# Mutating a nanobody against shikimate kinase

A loop leucine, next to a proline and close to an arginine, marks the site where this nanobody is modelled on shikimate kinase from Halolactibacillus. Every structure here is predicted, and every effect on binding is computed from the modelled interface rather than measured.

Target sequence: MTPIYLVGFMGSGKTTVGKALAELKQQPLIDLDQLIEQQEKKPITAIFKDDGEAYFRQVEHDALIQTFEYEGIVSTGGGVIERADNRAWLTDKQVVFLETPWSMIVERLKHDKTRPLWQQGLAEKEHLFNRRQPFYEEVSRCVIDTRISTPTELAKRIMTQLGR

Starting nanobody: QVQLQESGGGLVQAGGSLRLSCAASGNLTRDSLMGWYRQAPGKERELVAGISSGGSTNYADSVKGRFTISRDNAKNTVYLQMNSLKPEDTAVYYCAVEDYLSPGSDYYENYWGQGTQVTVSS

Numbering runs sequentially along each chain and follows no antibody scheme. Each trial mutates the incumbent, the best design so far.

## Trial 1: p.Ser52Leu

Binder Ser52, in CDR2, only grazes target Gly121. The prediction is that p.Ser52Leu may render the binder less potent at binding than the incumbent, so serine stays.

Leucine merely brushes target Gly121 and Glu124. Elsewhere the framework gains packing, but binder Tyr100 stops packing on target Lys125, and binder Tyr108 loses a hydrogen bond to target Thr114. The extra bulk may shift the fit unfavorably.

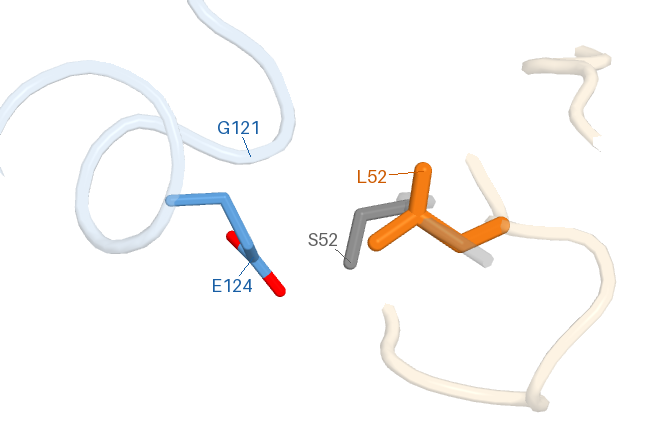
The p.Ser52Leu site, with the old side chain gray, the new one orange, and target Gly121 and Glu124 blue. The close-ups each come from a single predicted structure, whose polar contacts are dashed; the text goes by what most predictions agree on, which may be fewer bonds.

## Trial 2: p.Leu101Phe

In CDR3, binder Leu101 rests on Thr45, Phe48 and Lys49 of a target helix. Should p.Leu101Phe be made, recognition of the target is predicted to improve, and the mutation is carried forward.

Phenylalanine keeps the same partners, and its broad ring probably covers them more fully. Binder Asn58 also gains a hydrogen bond to target Gln119, while binder Tyr100 loses its packing on target Lys125.

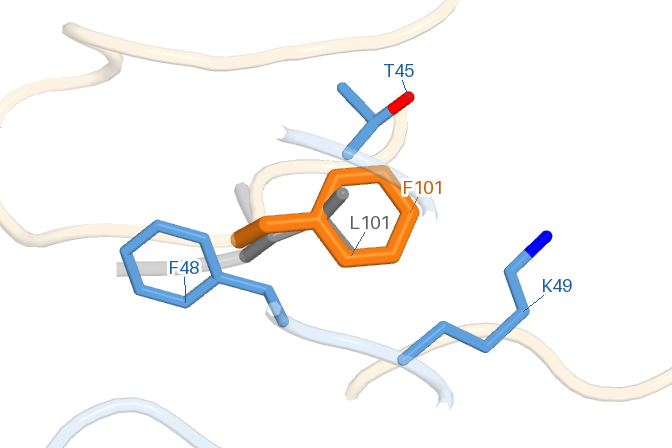
The p.Leu101Phe site with target Thr45, Phe48 and Lys49.

## Trial 3: p.Gly104Ala

Binder Gly104, in CDR3, lies just within reach of target Met10, Lys125 and Leu128. What p.Gly104Ala does to computed binding is essentially nothing, and the incumbent stands.

The added methyl group meets target Leu128, apparently too small a gain to matter.

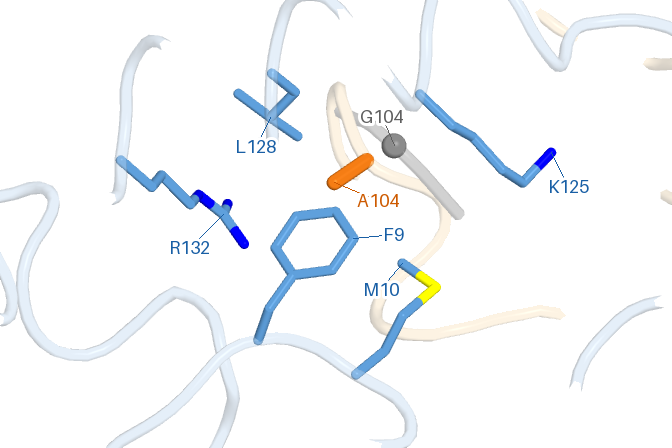
The p.Gly104Ala site with target Met10, Lys125 and Leu128.

## Trial 4: p.Ser105Thr

Binder Ser105, in CDR3, hydrogen-bonds to target Arg115 through its backbone and side chain. In the model, p.Ser105Thr leaves the binder about as potent at binding as the incumbent, and is not kept.

Threonine trades those bonds for packing against target Met10 and Lys125, and binder Asn58 loses its bond to target Gln119. The gains and losses may cancel.

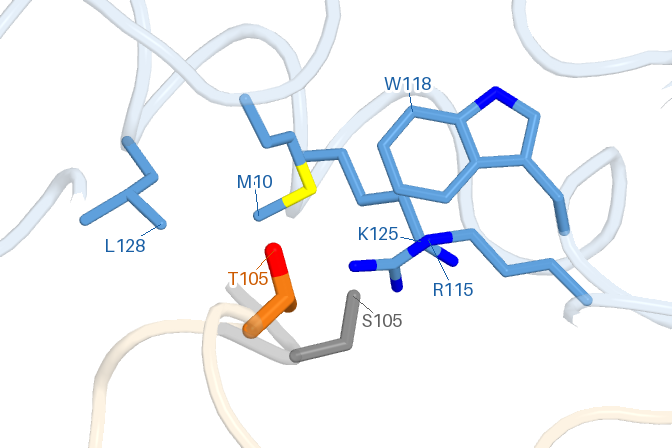
The p.Ser105Thr site with target Met10, Arg115 and Lys125.

## Trial 5: p.Val97Leu

At the base of CDR3, binder Val97 has only glancing contact with target Leu117. Should p.Val97Leu be made, recognition is expected to continue essentially unaltered. Valine stays.

The longer side chain engages the target no more closely, which probably explains the indifference.

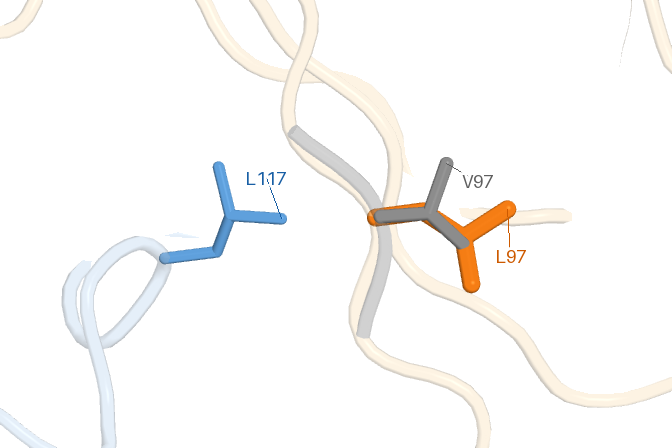
The p.Val97Leu site with target Leu117.

## Trial 6: p.Ile51Glu

Binder Ile51, in CDR2, scarcely reaches target Gln120. The p.Ile51Glu variant does essentially nothing to predicted binding, and the incumbent is retained.

Glutamate stays equally peripheral. Swapping a hydrophobic side chain for a charged one seems to matter little to the interface here, though its effect on folding is a separate question.

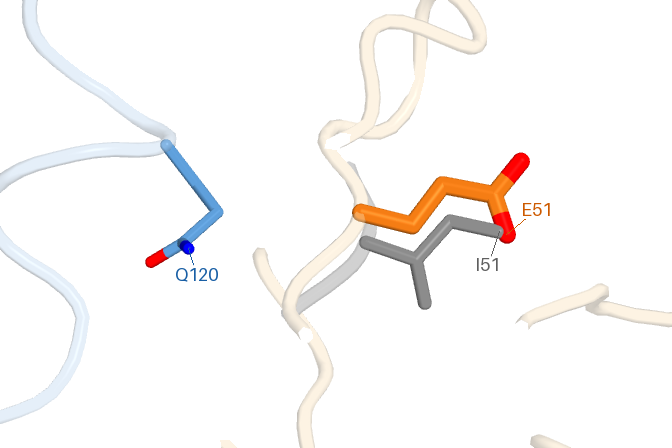
The p.Ile51Glu site with target Gln120.

## Trial 7: p.Ser105Arg

Binder Ser105 still hydrogen-bonds from CDR3 to target Arg115. By prediction, p.Ser105Arg may render the binder less potent at binding than the incumbent, so it is dropped.

Arginine loses those bonds and places its positive charge near target Lys125, although binder Pro103 gains packing on target Glu53. Threonine gives up the same bonds at no net cost, so the likelier cause is charge repulsion, without threonine's compensating contacts.

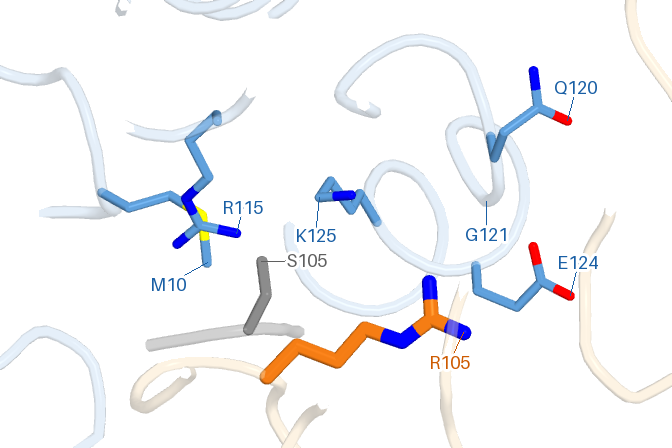
The p.Ser105Arg site with target Met10, Arg115 and Lys125.

## Trial 8: p.Tyr108Met

Binder Tyr108, in CDR3, lies against target Thr114 and Arg115 and hydrogen-bonds to the threonine's backbone and side chain. What p.Tyr108Met does to modelled binding is reduce it. Tyrosine stays.

Methionine keeps only the packing on Arg115. New contacts from binder Ser105 to target Lys125 and from binder Asn110 to target Thr114 apparently cannot replace the ring and its hydrogen bonds.

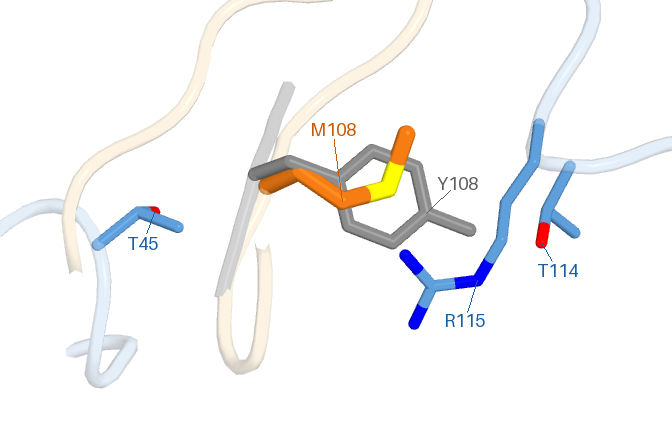
The p.Tyr108Met site with target Thr45, Thr114 and Arg115.

## Trial 9: p.Gly35Lys

Binder Gly35, in CDR1, lightly touches target Leu117. Should p.Gly35Lys be made, recognition is predicted to deteriorate sharply, so glycine remains.

The variant cannot be placed reliably on the target, leaving no contacts to interpret. There may be no room for a long, charged side chain beside the target leucine.

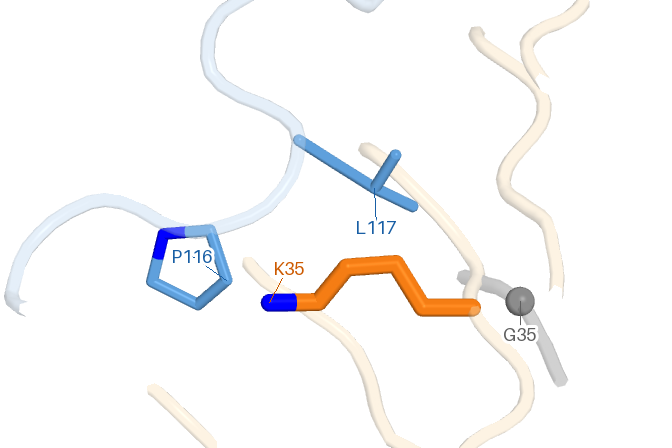
The p.Gly35Lys site with target Pro116 and Leu117.

## Trial 10: p.Leu33Asp

Binder Leu33, in CDR1, sits against target Leu117 and Gln120. What p.Leu33Asp does to predicted binding is improve it, and this variant becomes the incumbent.

Aspartate preserves that packing and adds a salt bridge to target Lys125, the probable source of the gain. Binder Ala96 also settles against target Leu117, while binder Asn58 loses its bond to target Gln119.

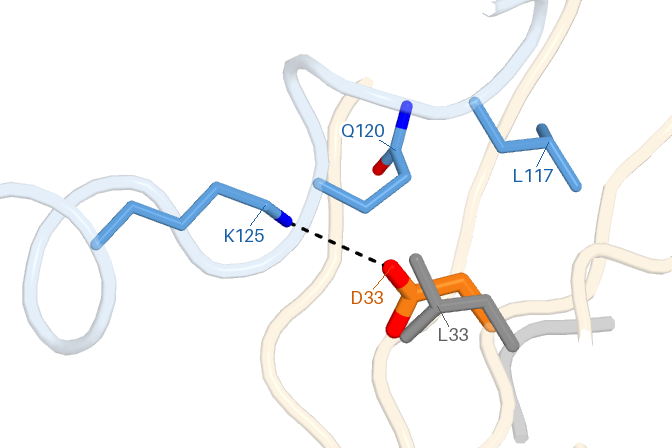
The p.Leu33Asp site with target Leu117, Gln120 and Lys125.

## Trial 11: p.Glu98Phe

Binder Glu98, in CDR3, forms a salt bridge with target Arg115, hydrogen-bonds to the backbone of target Leu117, and packs against both. The model suggests p.Glu98Phe renders the binder far less potent at binding than the incumbent. Glutamate stays.

Phenylalanine retains the packing and reaches target Trp118, but loses the polar interactions. Matching charge and satisfying the loop backbone seem more valuable here than added hydrophobic contact.

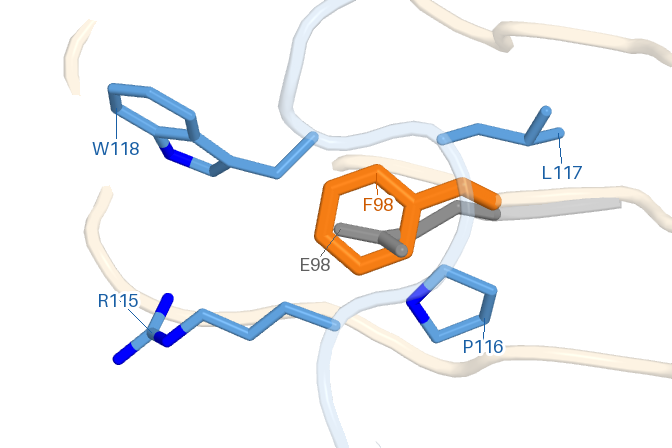
The p.Glu98Phe site with target Arg115, Leu117 and Trp118.

## Trial 12: p.Asp106Trp

Binder Asp106, in CDR3, makes a salt bridge with target Arg132. Should p.Asp106Trp be made, recognition is expected to deteriorate greatly, and the incumbent stands.

Tryptophan presses against target Met10, Gly77 and Gly78 and hydrogen-bonds to the target's Asp33. The lost charge pair, perhaps together with crowding, probably outweighs these additions.

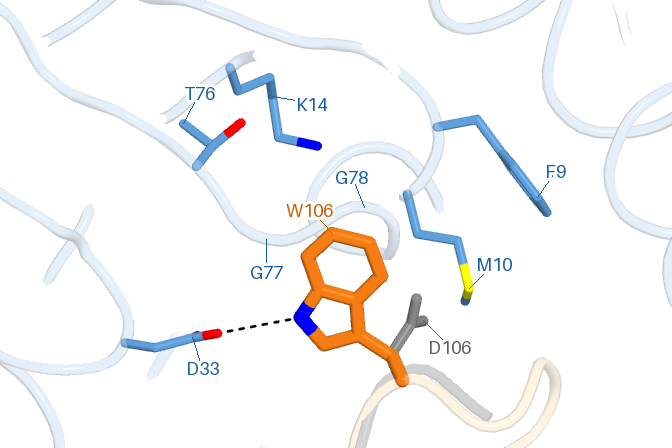
The p.Asp106Trp site with target Met10, Asp33, Gly77 and Gly78.

## Trial 13: p.Glu109Tyr

Binder Glu109, in CDR3, packs against and hydrogen-bonds to target Thr45, and forms a salt bridge with target Lys49. The p.Glu109Tyr variant greatly reduces computed binding and is discarded.

Tyrosine maintains the Thr45 contacts, and binder Asp106 gains packing on target Met10. The bridge to Lys49 disappears, pointing to negative charge as the important feature.

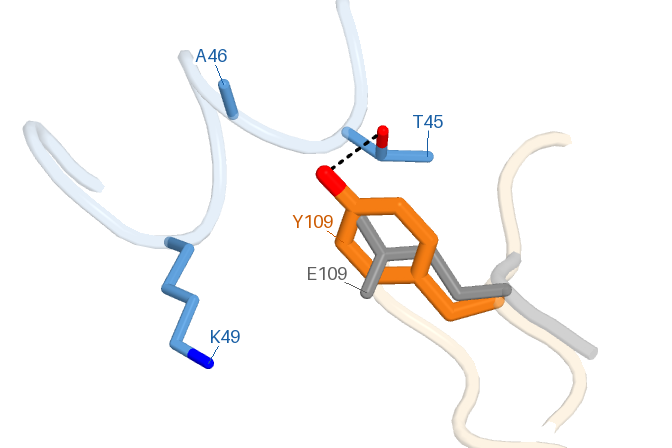
The p.Glu109Tyr site with target Thr45, Ala46 and Lys49.

## Trial 14: p.Ser102Gly

Binder Ser102, in CDR3, leans on target Phe48. The prediction is that p.Ser102Gly may render the binder more potent at binding than the incumbent, which it replaces.

Glycine only skims target Phe48 and Glu53, so the contacts do not explain the gain. Its backbone freedom may let the loop turn more comfortably.

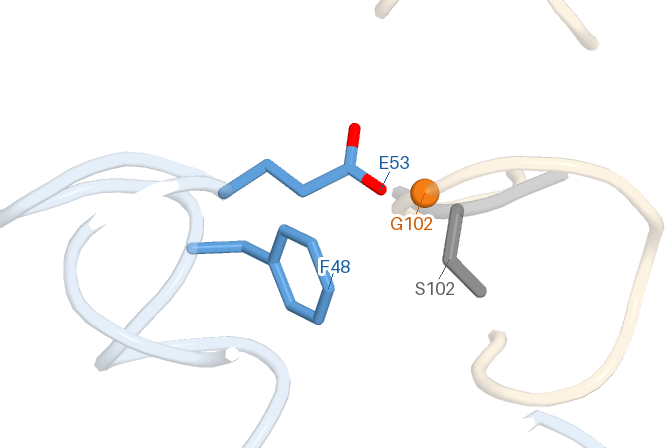
The p.Ser102Gly site with target Phe48 and Glu53.

## Trial 15: p.Gly50Asp

Binder Gly50, in CDR2, makes marginal contact with target Gln120. Should p.Gly50Asp be made, recognition is predicted to deteriorate, so glycine is kept.

Aspartate packs against and hydrogen-bonds to Gln120, which also bonds to the backbone of binder Ser56. However, binder Asp33 loses its bridge to target Lys125, and binder Ser52 and Ala96 lose their packing on target Gln120 and Leu117, respectively. The local gain seems to displace more useful contacts.

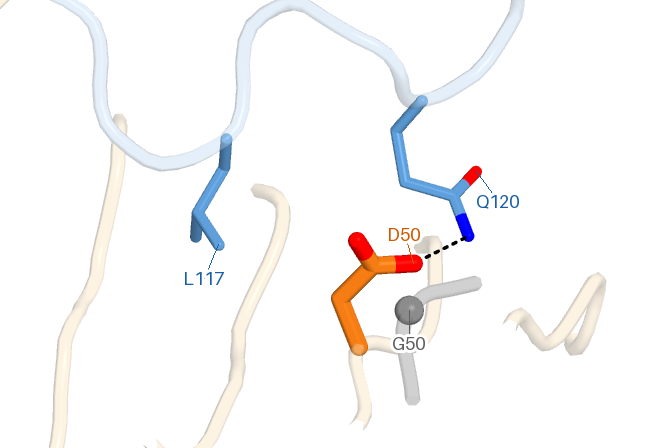
The p.Gly50Asp site with target Leu117 and Gln120.

## The design with p.Leu33Asp, p.Leu101Phe and p.Ser102Gly

The best design overall carries these three mutations. It is predicted to bind far better than the starting nanobody, and its interface is modelled with confidence.

Final sequence: QVQLQESGGGLVQAGGSLRLSCAASGNLTRDSDMGWYRQAPGKERELVAGISSGGSTNYADSVKGRFTISRDNAKNTVYLQMNSLKPEDTAVYYCAVEDYFGPGSDYYENYWGQGTQVTVSS

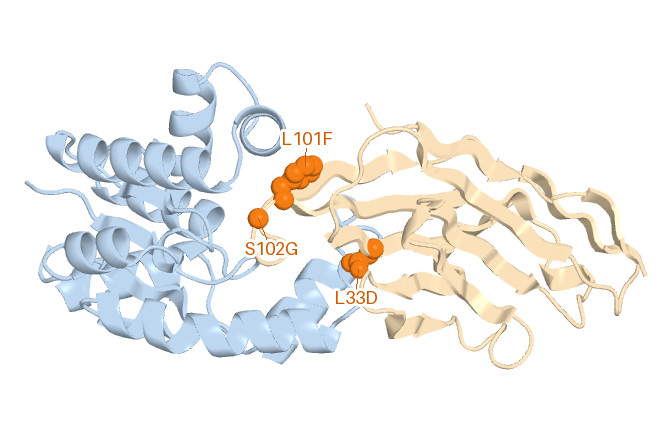
The whole final complex, with the target pale blue, the binder pale orange, and the side chains changed from the start as orange spheres.

## What this target wants

The predictions favor acidic binder residues facing the target's positive charges: Asp33 to Lys125, Glu98 to Arg115, Asp106 to Arg132 and Glu109 to Lys49. They favor an aromatic ring at binder position 101, against the target helix bearing Phe48, and a hydrogen-bonding tyrosine at 108, beside target Thr114. Binder Tyr107 also meets target Phe48, and framework Tyr37 and Trp112 contact target Pro116, though these positions are untested.

Small residues are preferred over the alternatives tried at binder positions 35, 50, 52 and 102, while 51, 97 and 104 show no preference. The predictions argue against trading salt bridges for aromatic bulk, placing positive charge near target Lys125, and adding contacts that dislodge existing ones.